How does a small binder hold a surface where charged and polar side chains sit among exposed hydrophobic ones? The site here, on a KilAC domain-containing phage antirepressor protein from Marinobacterium, was formed by helices and neighbouring loops. Its charges called for counter-charges, its amides and backbone for hydrogen bonds, and its leucines and isoleucine for nonpolar cover.

Target sequence: MTTQHIHGLSMQAAARTLGTTRPQLFKFLREQKLLNKENIPSVRAQKSGWLTFDTRKFTNPVTGIPDEYAVPLVTGAGLIWLQEQFHPQDKDTEAA

Starting nanobody: EVQLVESGGGLVQAGGSLRLSCVASGITLGNGANAWYRQPPGNERDWVATIIGGRTNYADSVKGRFTVSRDNAKNTLYLQMNSLEPEDTATYYCWDAKSDIWGQGTLVTVSS

Predicted starting complex, target first:
């Protein structure tokens, strides 16, 4: 019996799933200290299974020098957790 | 050949109901993340509803009137729209998060 790894969604796709925008999702994740300025998920985010990242490589078209950057991804577990943060199930709507 | 095909749109009087369908082929919707968006004439696409696993969420403007569901045996996403208002007039799109594919849309026109 093995645990299946859930493929991660881009921040744009995750935001779209949550009905929010990419900037608002980044702001939230950075406020929660789950993502740093270089878009690398924190140790907590990775150990919780909420965020992961991919590394993209490119060659600077002006200098020809290879470089790379992190692309943060939201896991299935991360979507479930974020869904609760953005759309908490309303247990108490009859406050009239 | 991943495709999402919406259907069920049309002209309806205010107060009426419609059920939209989105049939997926080339991918299994399963317990994944799917959403409905709508684009009113001359406006940007607005979020309507999302289903992730068994959990659903709705935009405030449609909450209590619209219901998103998924039938995995038919690989189909649904949007049940009740108590339709003229402001619900839009082209409705389904979207699959994993493949990042949109359908072509189905037009809903709600008349007074």
């Amino acid at each position: 019996m093995t645990t299946q790894h859930i493929h991660g969604l881009s921040m744009q796709a995750a935001a779209r799933t949550l009905g929010t925008t990419r900037p608002q999702l980044f702001k939230f994740l950075r406020e929660q200290k789950l993502l740093n300025k270089e878009n690398i998920p924190s140790v907590r985010a990775q150990k919780s299974g909420w965020l992961t990242f991919d590394t993209r490589k490119f060659t600077n078209p002006v200098t020809g020098i290879p470089d790379e950057y992190a692309v943060p991804l939201v896991t299935g577990a991360g979507l479930i957790w974020l869904q609760e943060q953005f759309h908490p199930q309303d247990k108490d709507t009859e406050a009239a | 050949e991943v495709q999402l095909v919406e259907s069920g749109g049309g002209l309806v009087q205010a107060g009426g109901s419609l059920r939209l369908s989105c049939v997926a082929s080339g991918i299994t919707l399963g317990n994944g993340a799917n959403a409905w968006y709508r684009q009113p004439p001359g406006n940007e696409r607005d979020w309507v509803a999302t289903i992730i696993g068994g959990r659903t969420n709705y935009a405030d403007s449609v909450k209590g009137r619209f219901t998103v569901s998924r039938d995995n045996a038919k690989n189909t996403l649904y949007l049940q729209m009740n108590s339709l208002e003229p402001e619900d007039t839009a082209t409705y799109y389904c979207w699959d998060a994993k493949s990042d594919i949109w359908g072509q849309g189905t037009l809903v026109t709600v008349s007074s």

Every structure and binding outcome described here was computed, and none was measured. Residues are numbered sequentially along each chain, not by an antibody scheme.

In the starting model, the binder's Y37, W95 and W102 surrounded target R16, and its D100 supplied a salt bridge. The binder's CDR2 loop lay across target T17, Q83, E84 and H87. Each candidate was made from the baseline, the best design up to that point.

The first candidate combined T to S at position 56 with D to N at position 100, after which the complex was predicted to be far less stable. Binder T56 had only grazed target Q89, whereas D100 in CDR3 had paired with target R16. No reliable pose emerged. Losing the negative charge was a plausible cause, though the swaps were not separated.

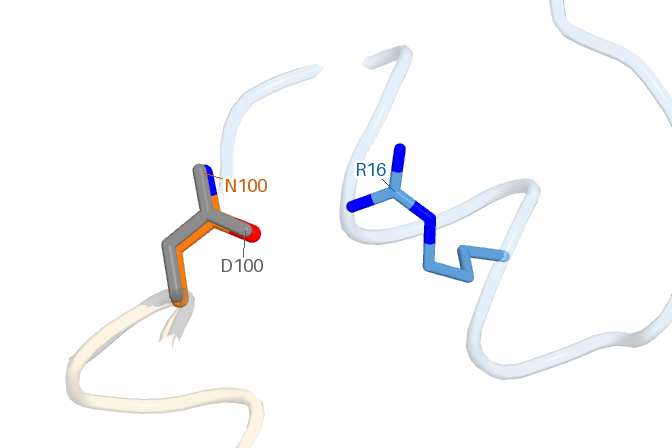
D to N at position 100, overlaid on the baseline pose beside target R16, with the old side chain gray, the new one orange and the target blue. These views use one predicted model apiece and draw its polar contacts as dashes; the description keeps to bonds found in a majority of the models.

Assessing A to V at position 33 with R to I at position 55 suggested much poorer predicted binding. Binder A33 in CDR1 had lightly brushed target T17 and L79. R55 in CDR2 had lain against target Q83, E84 and Q89, forming a salt bridge to E84 and a hydrogen bond to the H87 backbone. An isoleucine side chain can make neither bond, but with two swaps and no dependable model, blame remained uncertain.

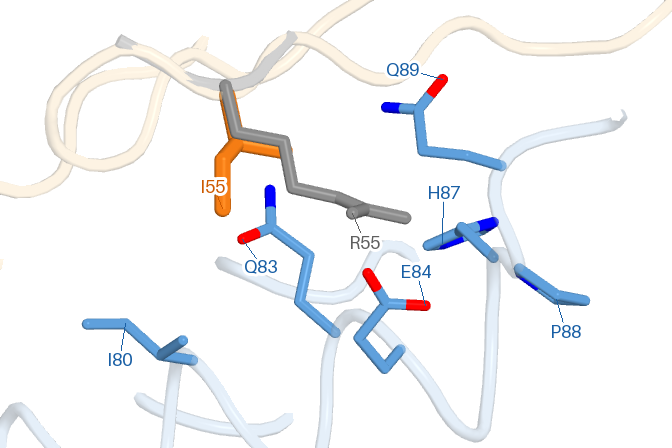
R to I at position 55, overlaid near target Q83, E84, H87 and Q89.

For W to F at position 95, the computed verdict was a roughly neutral change. The smaller CDR3 ring still touched target A13 and R16 but left T17, while binder R55 lost its contact with target Q83 and its bond to the H87 backbone. The full indole seemed dispensable, but the swap was not kept.

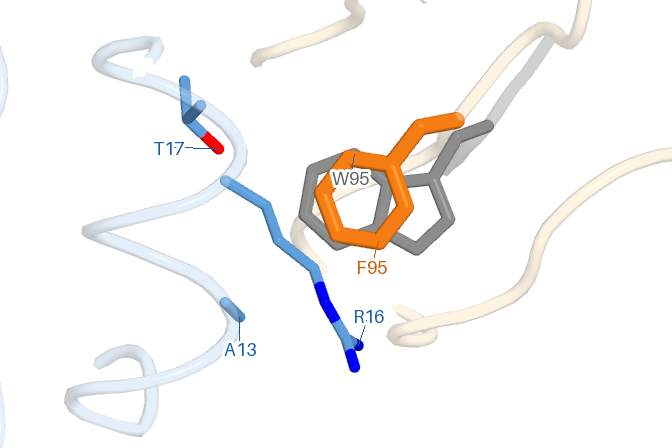
W to F at position 95, with target A13, R16 and T17.

Against the baseline, N to Q at position 57 lost heavily on predicted binding. Binder N57 in CDR2 had rested on target Q83 and H87, and the variant could not be placed with confidence. The amide was preserved, so its extra reach may have been the difficulty.

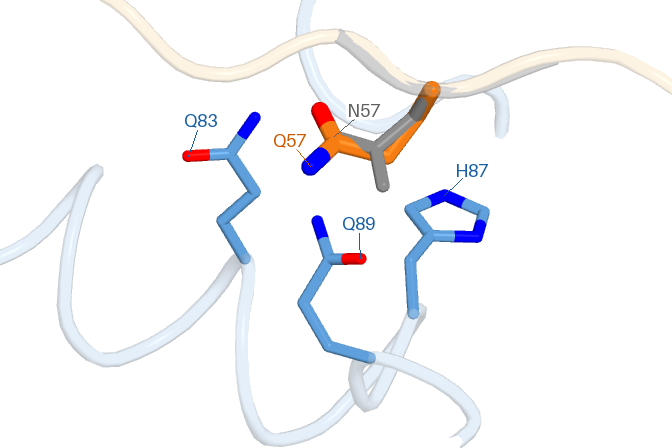
N to Q at position 57, overlaid near target Q83, H87 and Q89.

The pairing of T to N at position 56 with D to E at position 100 severely compromised predicted affinity. No trustworthy pose remained. Binder T56 had been marginal to the interface, and glutamate kept the charge facing target R16, so that salt bridge may have depended on aspartate's shorter length. An effect from position 56 could not be excluded.

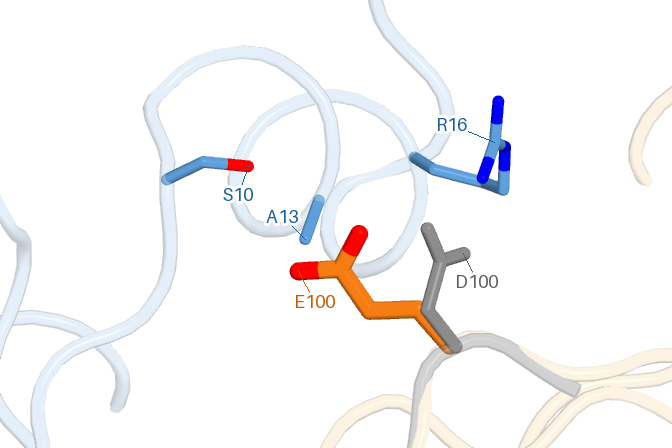
D to E at position 100, overlaid near target S10, A13 and R16.

Incorporating N to I at position 57 was predicted to reduce affinity sharply. A branched hydrocarbon replaced the amide beside target Q83 and H87, and the binding mode became uncertain. Taken with the glutamine result, this suggested a need for a side chain both short and polar.

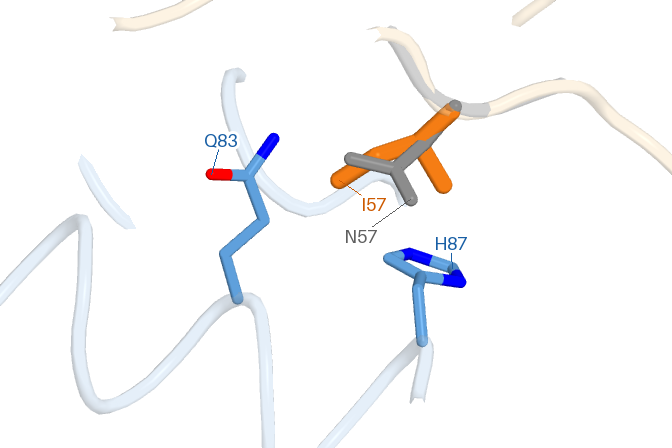
N to I at position 57, overlaid near target Q83 and H87.

Following I to Y at position 52 and R to Y at position 55, the modelled complex was far less stable. Binder I52 had sat against target T17 and Q83, close to the salt bridge between binder R55 and target E84. Two rings may have crowded CDR2, although there was no reliable structure to confirm it.

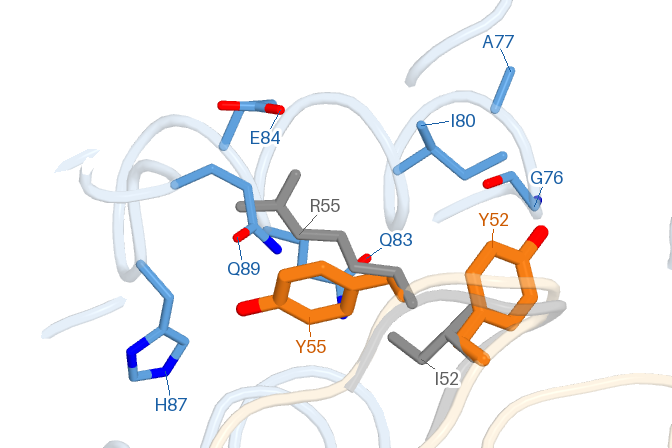
I to Y at position 52 and R to Y at position 55, overlaid near target I80, Q83 and E84.

Evaluating I to L at position 52 alone pointed to much poorer predicted binding. Leucine matches isoleucine in size and hydrophobicity, yet no convincing pose was found. The fit against target T17 and Q83, or the loop's own shape, probably depended on where the side chain branched.

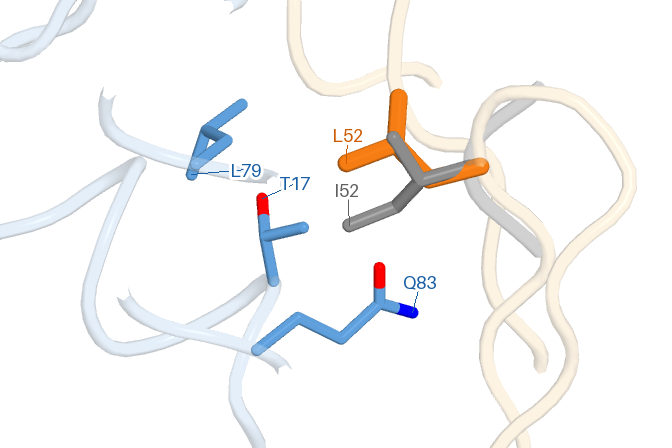
I to L at position 52, overlaid near target T17, L79 and Q83.

The prediction for I to R at position 52 with R to A at position 55 was a major setback. These swaps put a charge where isoleucine had covered target T17 and removed the partner of target E84. Either could have hurt, and the complex was too uncertain to tell.

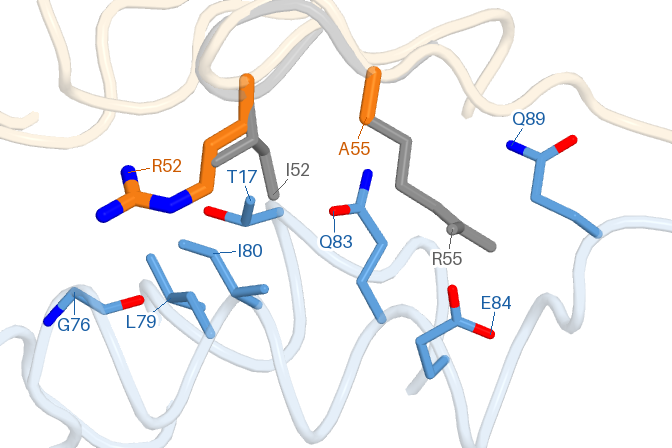
I to R at position 52 and R to A at position 55, overlaid near target T17, Q83 and E84.

Compared with the baseline, A to V at position 97 fell far behind on computed binding. The methyl of binder A97 in CDR3 had met target L9. Valine gave no settled pose, perhaps because two more methyl groups did not fit.

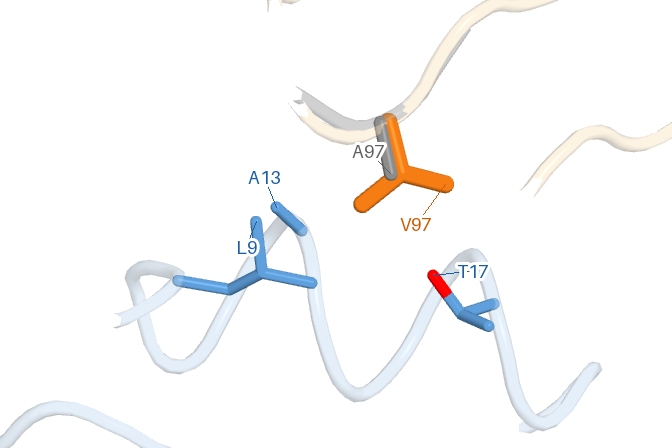
A to V at position 97, overlaid near target L9, A13 and T17.

The swap of A to S at position 97 badly weakened predicted affinity. Serine added little bulk but would have brought a hydroxyl toward nonpolar target L9, and the placement was again unreliable. This position seemed to need both smallness and hydrophobicity.

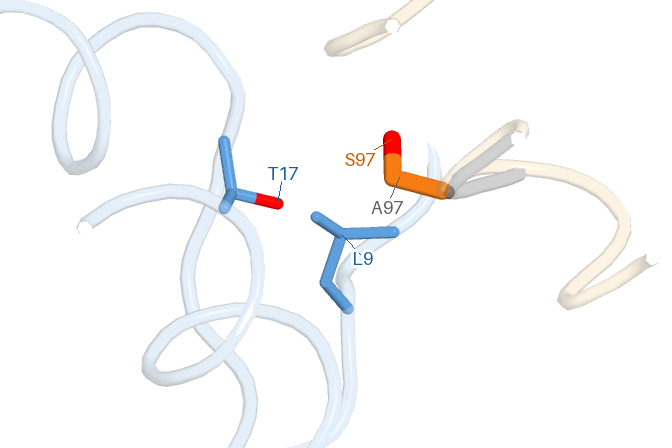
A to S at position 97, overlaid near target L9 and T17.

Introducing T to N at position 50 was predicted to boost affinity. Like the threonine, this CDR2 asparagine touched target T17 and hydrogen-bonded to its backbone, but it also bonded to target Q83. An amide can donate and accept at once, and linking the two helices plausibly explained the gain. Binder W47 added a bond to the target T17 backbone and a contact with L18. Binder R55 shifted onto target I80, giving up its packing against Q83 and E84 and its H87 bond while keeping the salt bridge. This candidate became the baseline.

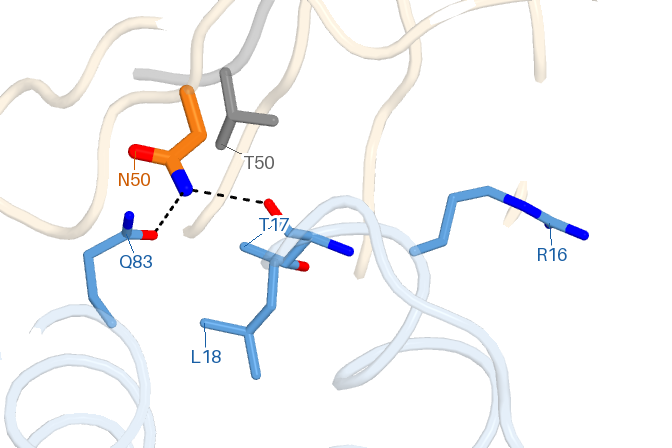
T to N at position 50, with target R16, T17, L18 and Q83.

After G to I at position 54 and W to Y at position 95, the complex was computed to be more stable. Position 54 in CDR2 made no steady target contact before or after. The tyrosine stayed against target R16, where an aromatic face suits the cation, but released A13 and T17. Binder N50 also stopped packing against target T17, and binder N57 lost a hydrogen bond to target Q89. These losses did not explain the improvement. Both swaps were carried forward.

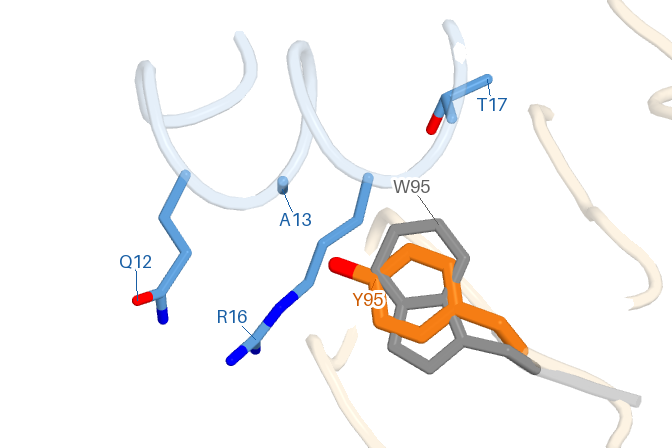
W to Y at position 95, with target Q12, A13, R16 and T17.

Modelling R to Y at position 55 suggested essentially unchanged binding. The ring kept the contact with target I80 and reached T3, perhaps offsetting the lost salt bridge to E84. This hinted that position 52 had caused the trouble in the earlier double-tyrosine candidate, though the background had since changed. The baseline retained R55.

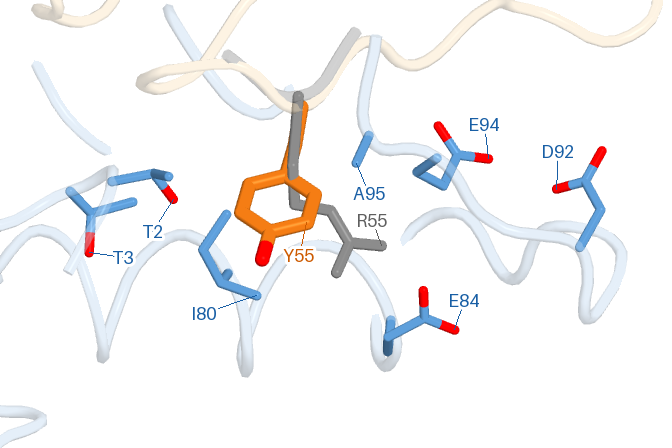
R to Y at position 55, with target T3, I80 and E84.

For G to A at position 32 with Y to N at position 95, the predicted result was a large setback. Binder G32 in CDR1 had made no lasting target contact, while Y95 had covered target R16. No credible pose resulted. Removing the ring was the likelier cause, but replacing glycine could also have strained CDR1.

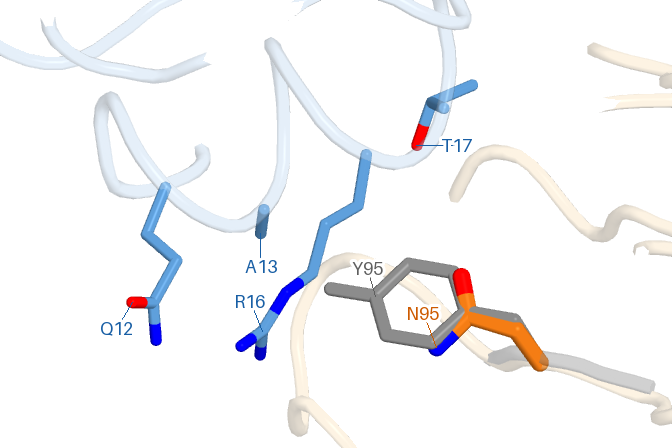
Y to N at position 95, overlaid near target Q12, A13, R16 and T17.

Against the baseline, Y to W at position 95 lost by a wide margin on predicted binding. Tryptophan regained target A13 and T17 alongside R16, so broader contact did not mean a better design, and the contacts left the reason unclear. Because binder I54 stayed in place, this reversal pointed to tyrosine as the source of the earlier gain.

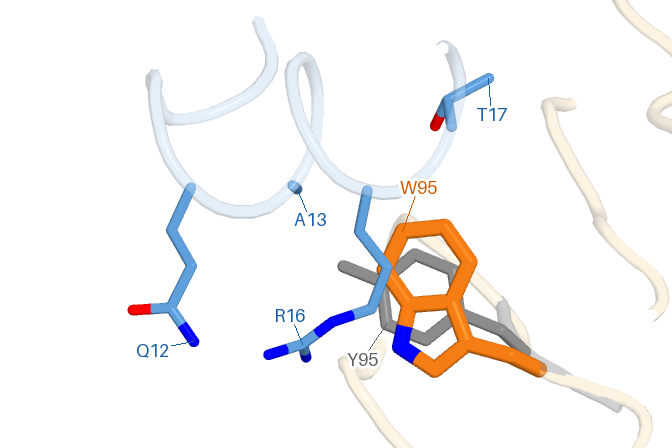
Y to W at position 95, with target Q12, A13, R16 and T17.

The combination of A to M at position 33 and Y to E at position 95 greatly compromised expected affinity. Binder A33 had just skimmed target L9, T17 and L79, where methionine may have been too large. Glutamate offered target R16 a counter-charge, but binder D100 already supplied one, and the aromatic cover was gone. The pose was uncertain, and the two effects could not be separated.

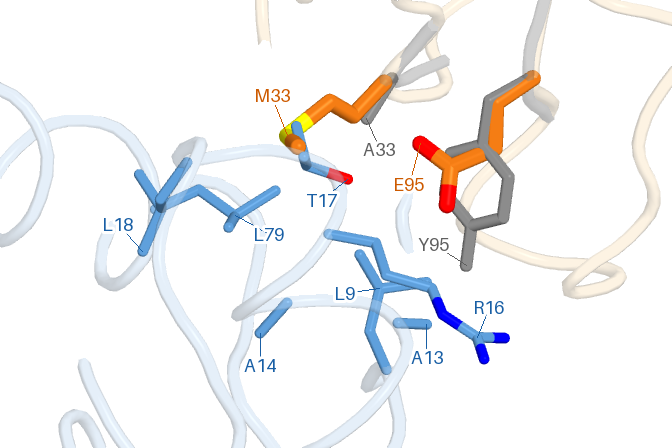
A to M at position 33 and Y to E at position 95, overlaid near target L9, R16, T17 and L79.

The best design carried T to N at position 50, G to I at position 54 and W to Y at position 95. It was predicted to bind far better than the start, with a confidently modelled interface.

Final sequence: EVQLVESGGGLVQAGGSLRLSCVASGITLGNGANAWYRQPPGNERDWVANIIGIRTNYADSVKGRFTVSRDNAKNTLYLQMNSLEPEDTATYYCYDAKSDIWGQGTLVTVSS

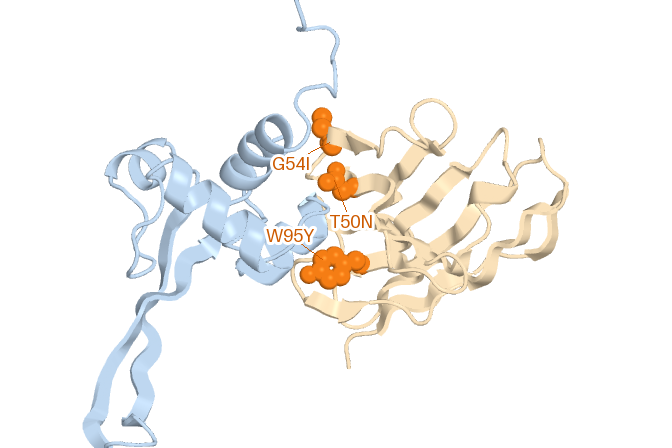
The whole final complex, with the target pale blue, the binder pale orange and the side chains that differ from the start as orange spheres.

The predictions favored an aromatic enclosure for target R16, built from binder Y37, Y95 and W102, with D100 pairing with its charge and bonding to target Q12. They also favored an amide at position 50 linking the target's T17 backbone to Q83, next to binder W47 lying over target L18, G19 and H87. Framework D60 and K63 met target Q89 and D90, though neither was varied.

Elsewhere the models preferred isoleucine at position 52 against target T17, L79 and I80, a short amide at 57 against target Q83, and alanine at 97 against target L9. Position 55 accepted arginine or tyrosine beside target I80, and I54 showed no benefit of its own. The predictions argued against even modest changes of shape or polarity at 52, 57 and 97, and against returning to tryptophan at 95. On the weaker evidence of paired swaps, they also disfavored replacing D100, enlarging A33 or removing the ring at 95.